# Side-chain changes in a minibinder for a cyclic nucleotide-binding domain-containing protein

The surface covered by the binder is mostly helical and largely nonpolar, with a few polar side chains and an exposed glutamate. It belongs to a cyclic nucleotide-binding domain-containing protein from Actinomycetota. All structures and binding outcomes here are computational predictions, and none has been measured.

Target sequence: MRLRKDAKIEMLRRVPLFKECTKQQFQSIASVADELDWPQGRPIARQGESGREFVIIVEGSTDVTIDSKKVGSLGAGDFFGEMSLLTHQPRIATVTPMSPLRVLVITERAFSGLLRSDSAIQSKVLAAVAARAAANEAILGQQ

Starting binder sequence: MTEEEKNEKKFKKAKKIVKKWAKERDPKDKKEAIKILKKLPLNYEAQGFIIAAKELVRNGIKADPEEFLERAKEVVEN

The two are predicted to dock like this:
């Protein structure tokens, strides 16, 4: 069953990136978020491709790889896509579901509009991008 | 010179300063890099923060991306 708008807002409130959003901002995001089911084993994001959607995992689990090396995993309440969205660079990692996946997808246009309207969210997104880049670099540098 | 070409030139300058800062940790270099990056479109600013985080790790410094980002927050918040 597809999530209702109020259920989408509740899910969004659990994402750390959106912790400080106003009710109106949550309503705006929820109105443009598309629910999608995705099969286990089929990458939902592929390293090197030009995807710019912001994706929130509602249900399921994923592995994250860079150059075939696992750098982490993502589950319910986690998100991805912020780095390629913000930098306008290709996907830096491949995200592969390890179970059937249900996600909320927010287009680049919708997410970019939110960033332009709220400097606090923009700062938190920049912090998240930098933190993830450092964590990935630490793992990849252990080779 | 197109606007994008001008942005890329400014970004290349900021990138050099970020890399120098990550090695030498001179706060003047950090301030200069943030000043340049803040005037660029967000995608360049994000790339600059990514480079800072990566270079700290590469130089054997325990990464503290919040140190760089807290400085950026101060400039943004007015």
């Amino acid at each position: 069953m597809r999530l209702r708008k109020d259920a989408k807002i509740e899910m969004l409130r659990r994402v750390p990136l959106f912790k400080e959003c106003t009710k109106q901002q949550f309503q705006s995001i929820a109105s443009v978020a598309d629910e999608l089911d995705w099969p286990q084993g089929r990458p939902i994001a592929r390293q090197g491709e030009s995807g710019r959607e912001f994706v929130i995992i509602v249900e399921g689990s994923t592995d994250v790889t860079i150059d075939s090396k696992k750098v982490g995993s993502l589950g319910a309440g986690d998100f991805f896509g912020e780095m390629s969205l913000l930098t306008h660079q290709p996907r830096i990692a491949t995200v592969t579901p390890m179970s059937p996946l249900r996600v909320l997808v927010i287009t680049e246009r919708a997410f970019s509009g939110l960033l332009r309207s709220d400097s606090a969210i923009q700062s938190k997104v920049l912090a998240a991008v930098a933190a993830r880049a450092a964590a990935n670099e630490a793992i990849l540098g252990q080779q | 010179m197109t606007e994008e070409e001008k942005n890329e030139k400014k970004f290349k300058k900021a990138k050099k300063i970020v890399k120098k800062w990550a090695k030498e940790r001179d706060p003047k270099d950090k301030k200069e890099a943030i000043k340049i990056l803040k005037k660029l479109p967000l995608n360049y600013e994000a790339q600059g923060f990514i480079i800072a985080a990566k270079e700290l790790v590469r130089n054997g410094i325990k990464a503290d991306p919040e140190e760089f980002l807290e400085r950026a927050k101060e400039v943004v918040e007015n």

The binder has 78 residues, so every higher number below belongs to the target. Its third helix runs from the target's Leu86 and Thr87, across Leu126 and Val129, to Glu137, while its fourth reaches Ser119 and Ala127. Each variant is built on, and compared with, the best design so far, called the working design.

## Leucine in place of Gln47, phenylalanine in place of Gly48

Gln47 rests against the target's Thr87, while Gly48 has no lasting contact. Together the changes are a large predicted loss for binding. The variant has no reliable placement on the target. An aromatic ring may not fit where glycine stood, though neither change is tested alone.

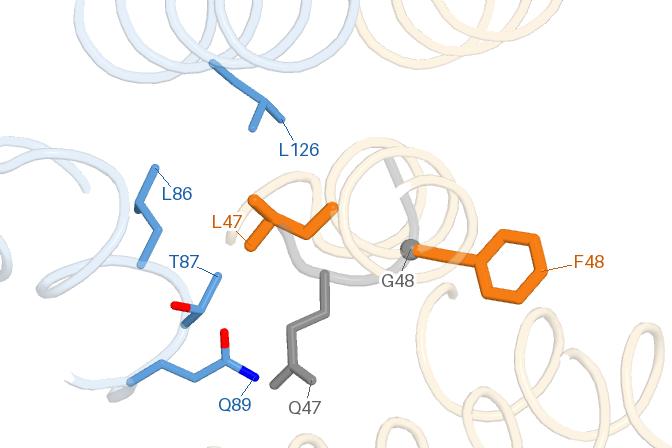
Leucine and phenylalanine in place of Gln47 and Gly48 near target Leu86 and Thr87, with old side chains gray, new ones orange and target residues blue. Only one of the repeated predictions is pictured each time, with dashes for its possible hydrogen bonds; some don't hold up in repeat predictions, and the text doesn't count them.

## Methionine in place of Ala46, phenylalanine in place of Leu69, alanine in place of Val76

The original residues touch the target's Leu86, Ala127 and Ser119, respectively. Predicted binding is sharply down, and the binding position becomes uncertain. Added bulk at 46 and 69 may hold the helices away from the surface.

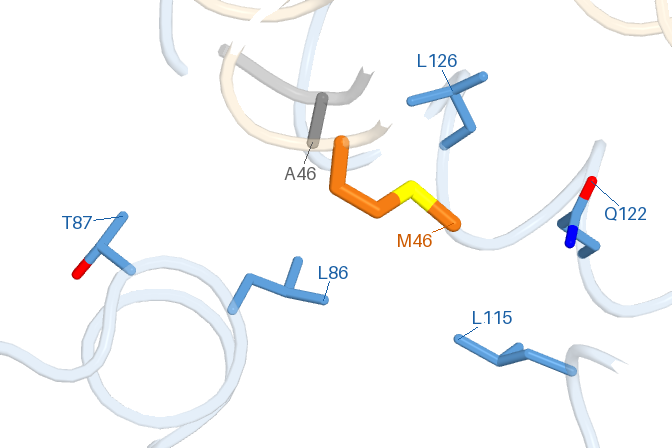
Methionine in place of Ala46, near target Leu86, Thr87 and Leu126.

## Valine in place of Ile50, glutamine in place of Val76

Ile50 lies on the target's Val129 and Ala133, and Val76 on Ser119. With these changes, the binder is expected to bind much worse. No dependable complex emerges. Valine is a carbon shorter than isoleucine and may leave a nonpolar patch underfilled.

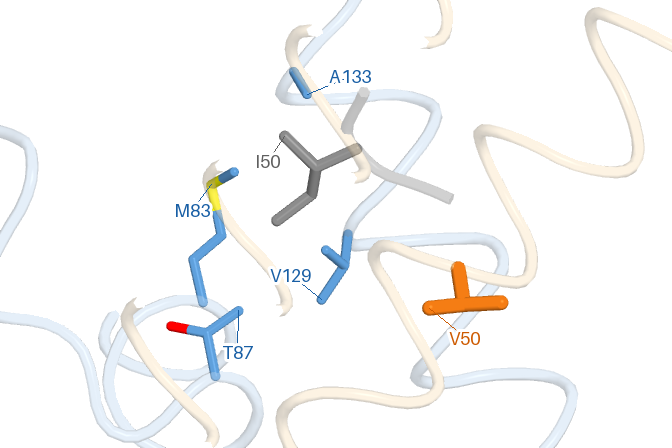
Valine in place of Ile50, overlaid on the earlier pose near target Val129 and Ala133.

## Glutamate in place of Leu42, proline in place of Ala46

Leu42 contacts the target's Leu86, Gln122 and Leu126, and Ala46 shares Leu86. The predicted affinity declines steeply, leaving no well-defined arrangement. Both changes are plausible causes: glutamate brings charge among leucines, and proline removes a backbone hydrogen bond from the helix.

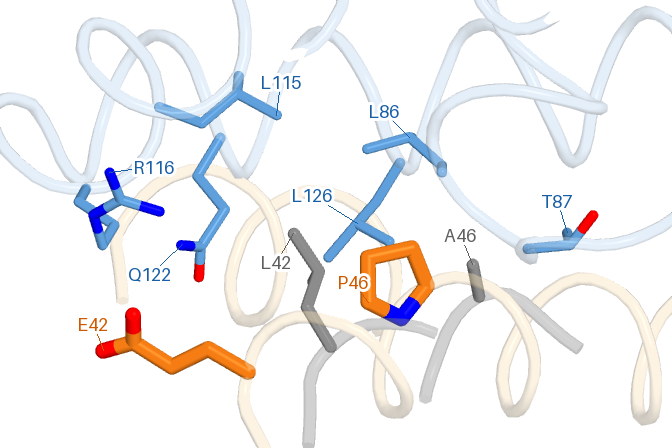
Glutamate and proline in place of Leu42 and Ala46, overlaid on the earlier pose near target Leu86 and Leu126.

## Glutamine in place of Asn43, tyrosine in place of Arg58

Asn43 meets the target's Thr87 and His88, and Arg58 forms a salt bridge with Glu137. The pair is a loss for predicted binding, and the new contacts cannot be assigned reliably. Tyrosine cannot supply the bridge's positive charge, and glutamine may reach too far.

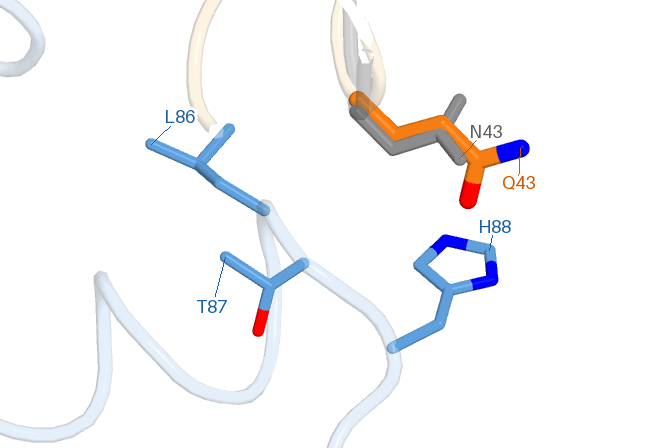
Glutamine in place of Asn43, near target Thr87 and His88.

## Tyrosine in place of Leu42, glutamate in place of Ile50, arginine in place of Lys54

Leu42 and Ile50 cover nonpolar target residues, including Leu126 and Val129, while Lys54 lies against Glu137. Computed binding is far down, with no trustworthy docking. Arginine preserves the charge, so a crowded ring at 42 or a buried carboxylate at 50 seems the likelier difficulty.

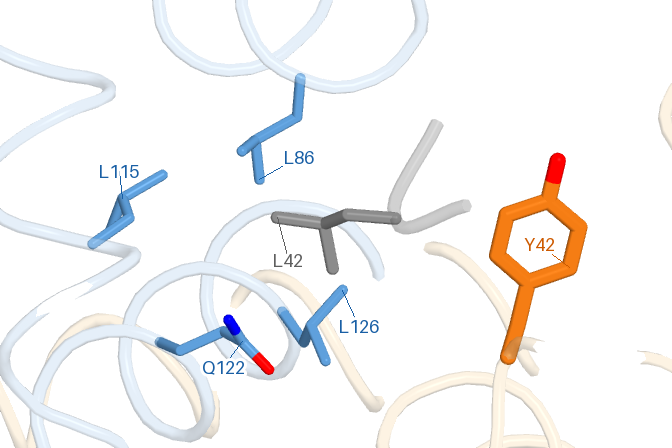
Tyrosine in place of Leu42, overlaid on the earlier pose near target Leu86, Gln122 and Leu126.

## Leucine in place of Ala14, leucine in place of Gln47, glutamine in place of Val76

Ala14, in the first helix, has no regular target contact. Gln47 touches the target's Thr87, and Val76 its Ser119. This binder is predicted to bind better and becomes the working design, with all three changes.

Leu47 keeps the Thr87 contact, perhaps suiting threonine's methyl group, while neither Leu14 nor Gln76 engages the target consistently. Credit cannot be divided. However, Leu47 and Gln76 each appeared in an earlier loss, which casts suspicion on their partners there, Phe48 and Val50.

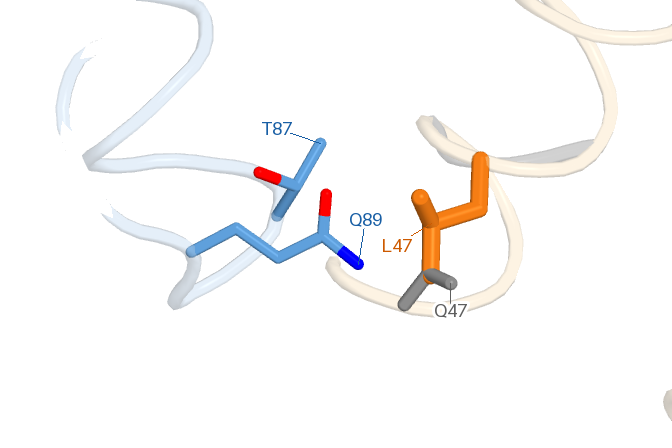
Leucine in place of Gln47, near target Thr87 and Gln89.

## Tyrosine in place of Phe49, leucine in place of Lys54

Phe49 sits on the target's Leu126, and Lys54 beside Glu137. Modelled affinity falls a long way, and the binder's position is unresolved. The added hydroxyl may lack a partner in nonpolar surroundings, while leucine gives up a charge complementary to the glutamate.

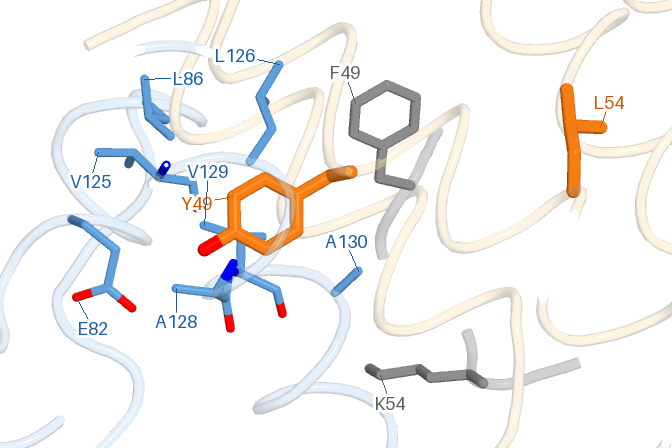
Tyrosine and leucine in place of Phe49 and Lys54, overlaid on the earlier pose near target Leu126 and Val129.

## Valine in place of Ala46, valine in place of Lys54, lysine in place of Glu66

Ala46 touches the target's Leu86 and Lys54 its Glu137, whereas Glu66 has no steady partner there. The combination is a major predicted loss, without a credible complex. Valine branches close to the backbone and favors helices less than either residue it replaces, which may unsettle the main binding helix.

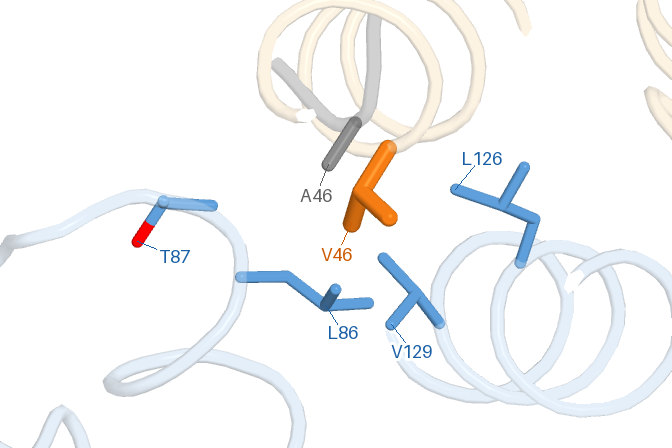
Valine in place of Ala46, overlaid on the earlier pose near target Leu86 and Thr87.

## Tyrosine in place of Leu47, aspartate in place of Glu66

Of these two residues, only Leu47 contacts the target, at Thr87. Predicted binding is well down, and no placement is convincing. Tyrosine may fit this spot poorly, or aspartate, a weaker helix former than glutamate, may disturb the fourth helix.

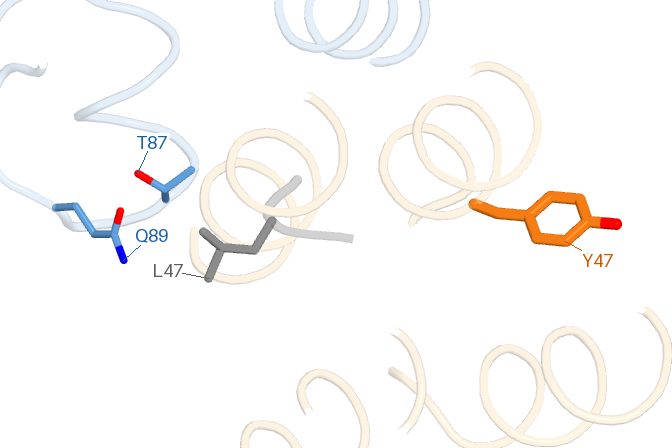
Tyrosine in place of Leu47, overlaid on the earlier pose near target Thr87 and Gln89.

## Serine in place of Asn43, valine in place of Ala46

Asn43 and Ala46 together cover the target's Leu86, Thr87 and His88. The changed binder is expected to bind far less well, and its contacts are uncertain. Both this variant and the other containing Val46 lose heavily, consistent with little room over Leu86, although serine's shorter reach may also matter.

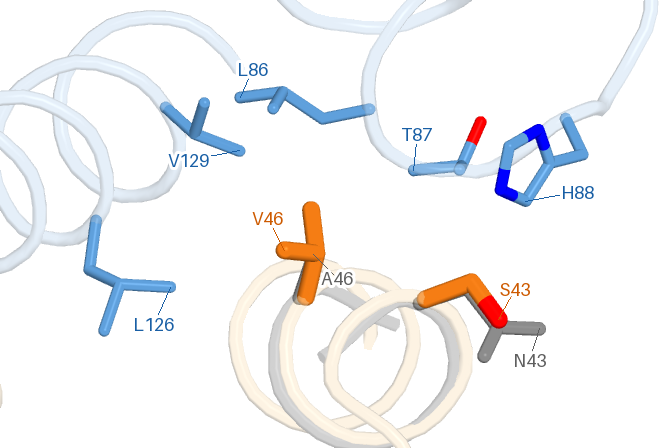
Serine and valine in place of Asn43 and Ala46, near target Leu86, Thr87 and His88.

## Valine in place of Leu47, valine in place of Ile50, arginine in place of Glu66

Leu47 meets the target's Thr87, Ile50 now spans Met83, Val129 and Ala133, and Glu66 makes no persistent contact. Computed affinity drops markedly, with no settled binding mode. Shortening both nonpolar side chains probably loosens the packing, echoing the earlier variant with Val50.

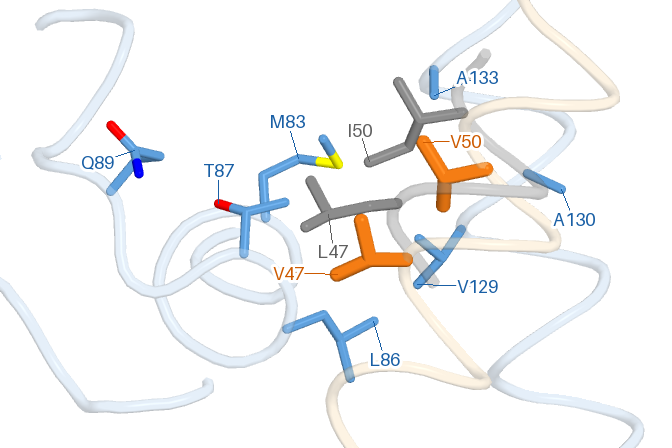
Valines in place of Leu47 and Ile50, near target Met83, Thr87 and Val129.

## Methionine in place of Ala46, arginine in place of Lys54, leucine in place of Arg71

Ala46 contacts the target's Leu86, Lys54 contacts Glu137, and Arg71 hydrogen-bonds to Gln122. These changes are a predicted loss for binding, and the model cannot place the binder with assurance. Methionine may again crowd position 46, and leucine's side chain cannot form the hydrogen bond.

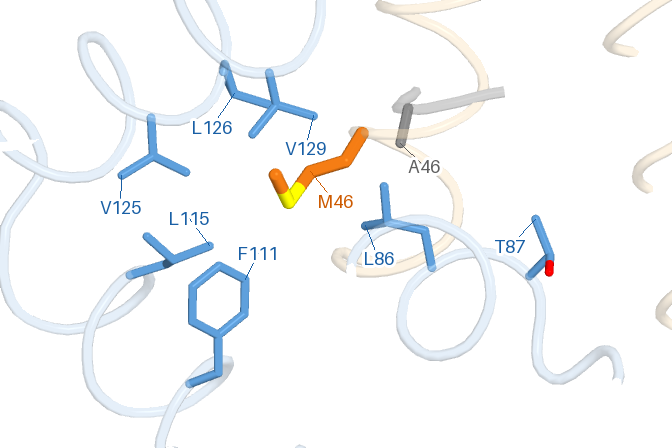
Methionine in place of Ala46, near target Leu86, Leu115 and Leu126.

## Isoleucine in place of Val57, leucine in place of Glu66

Val57 nestles against the target's Ala134, Glu137 and Ala138, while Glu66 holds no steady contact. Modelled binding is strongly down, with no reliable orientation. An extra carbon may overfill the site at 57. Yet every variant replacing Glu66 has also lost, so that residue may matter in a way its target contacts do not explain.

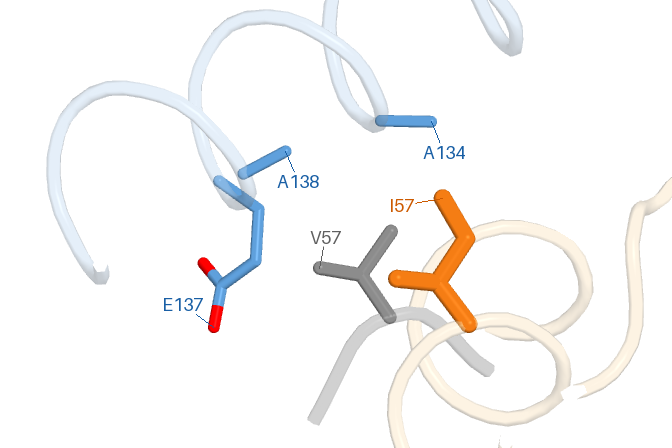
Isoleucine in place of Val57, near target Ala134, Glu137 and Ala138.

## Isoleucine in place of Leu42, phenylalanine in place of Ile50, leucine in place of Val75

Leu42 touches the target's Leu86, Gln122 and Leu126, Ile50 the patch around Val129, and Val75 Ser119. The variant is predicted to bind much worse and yields no dependable structure of the complex. All three positions stay nonpolar, suggesting that shape matters as well as hydrophobicity.

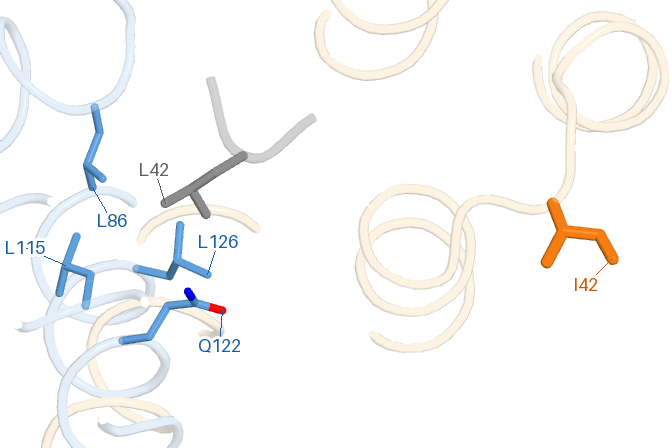
Isoleucine in place of Leu42, overlaid on the earlier pose near target Leu86 and Leu126.

## Isoleucine in place of Glu45, arginine in place of Ile61

Glu45 only grazes the target's Leu126, and Ile61 lies in a loop without regular target contact. The predicted affinity improves greatly, and both changes enter the working design.

Ile45 now packs against Leu126, while Arg61 remains without a steady partner. The binder's Phe49 shifts from Leu126 to Ala130, Phe68 gains Ala127 and Ala130, and Leu42 leaves Leu86. Exchanging a carboxylate for hydrocarbon beside a leucine is a plausible source of the gain, but arginine may contribute by making the loop more comfortable in water.

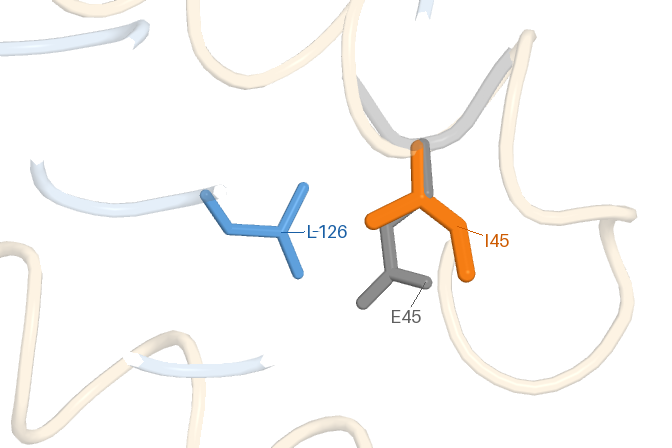
Isoleucine in place of Glu45, near target Leu126.

## Leucine in place of Ala46, asparagine in place of Lys73

Ala46 still rests on the target's Leu86, and Lys73 just brushes Ser123. The pair is a heavy loss for computed binding, leaving the interface undefined. With so little contact at 73, crowding at 46 is the simpler inference, though asparagine could also weaken the helix.

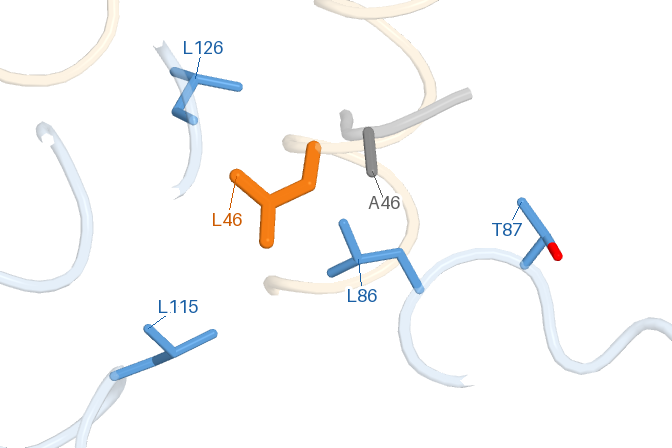
Leucine in place of Ala46, near target Leu86, Thr87 and Leu126.

## Leucine in place of Ala52, lysine in place of Gly60

Neither Ala52, in the third helix, nor the loop residue Gly60 touches the target consistently. Predicted binding is essentially flat, and the changes are not retained. The new side chains also lack lasting contacts, which may explain the tolerance. The binder's Ala53 picks up the target's Ala133, and Phe68 its Ala131, without evident benefit.

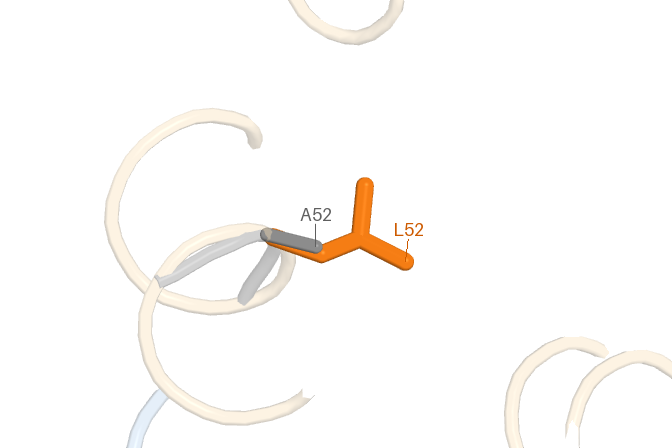
Leucine in place of Ala52, with no target residue close enough to be drawn.

## Isoleucine in place of Leu47, valine in place of Pro65

Leu47 lies against the target's Thr87, and Pro65 is in marginal contact with Ala127. The variant is expected to bind far worse.

Ile47 keeps Thr87 and adds Gln89, and Val65 reaches Ala134. The binder's Leu42 regains Leu86, Phe49 returns from Ala130 to Leu126, Phe68 loses Ala127, and Leu69 trades Ser123 for Ala130. This partly reverses the rearrangement seen with Ile45 and Arg61, so the new local contacts may come at the expense of the overall seating.

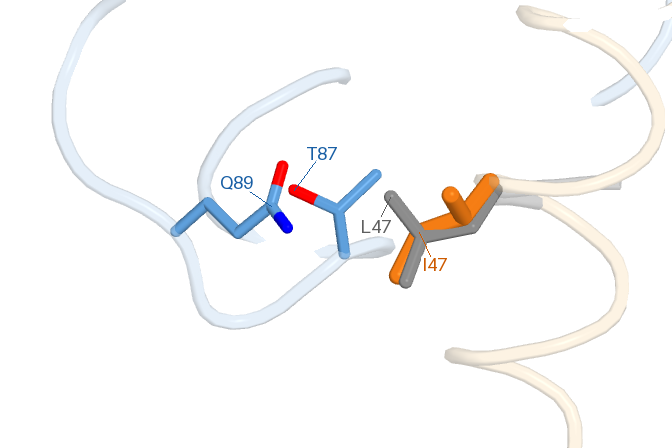
Isoleucine in place of Leu47, near target Thr87 and Gln89.

## The resulting design

The best design carries leucines in place of Ala14 and Gln47, isoleucine in place of Glu45, arginine in place of Ile61 and glutamine in place of Val76. It is predicted to bind far better than the starting binder, with a confidently modelled interface.

Final binder sequence: MTEEEKNEKKFKKLKKIVKKWAKERDPKDKKEAIKILKKLPLNYIALGFIIAAKELVRNGRKADPEEFLERAKEVQEN

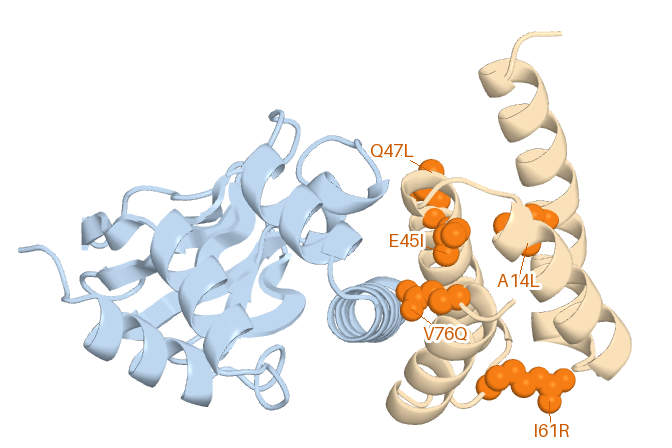
The final complex, with the target pale blue, the binder pale orange and side chains that differ from the start as orange spheres.

## What the target wants from a binder

The predictions favor a closely fitted, mostly nonpolar face on the binder's third helix. Leu42 and Ile45 cover the target's Leu126, a small Ala46 sits on Leu86, and Leu47 meets Thr87. Ile50 fills the patch of Met83, Val129 and Ala133, while Phe49, Ala53 and Val57 continue over the alanines at 130, 134 and 138. From the fourth helix, Phe68, Leu69 and Ala72 cover the target between Ser123 and Ala130.

Polar side chains complete the favored design. Asn43 lies by the target's His88, Lys54 and Arg58 offer positive charge to Glu137, and Gln76 hydrogen-bonds to Gln122 and Ser123 in the final model.

The predictions discourage anything larger than alanine at binder position 46, charge or altered shape at 42 and 50, and loss of the positive residues facing Glu137. Replacing Leu47 or Glu66 also accompanies only losses. Because every variant combines changes, these preferences are inferences, best supported where several different replacements at one position fare alike.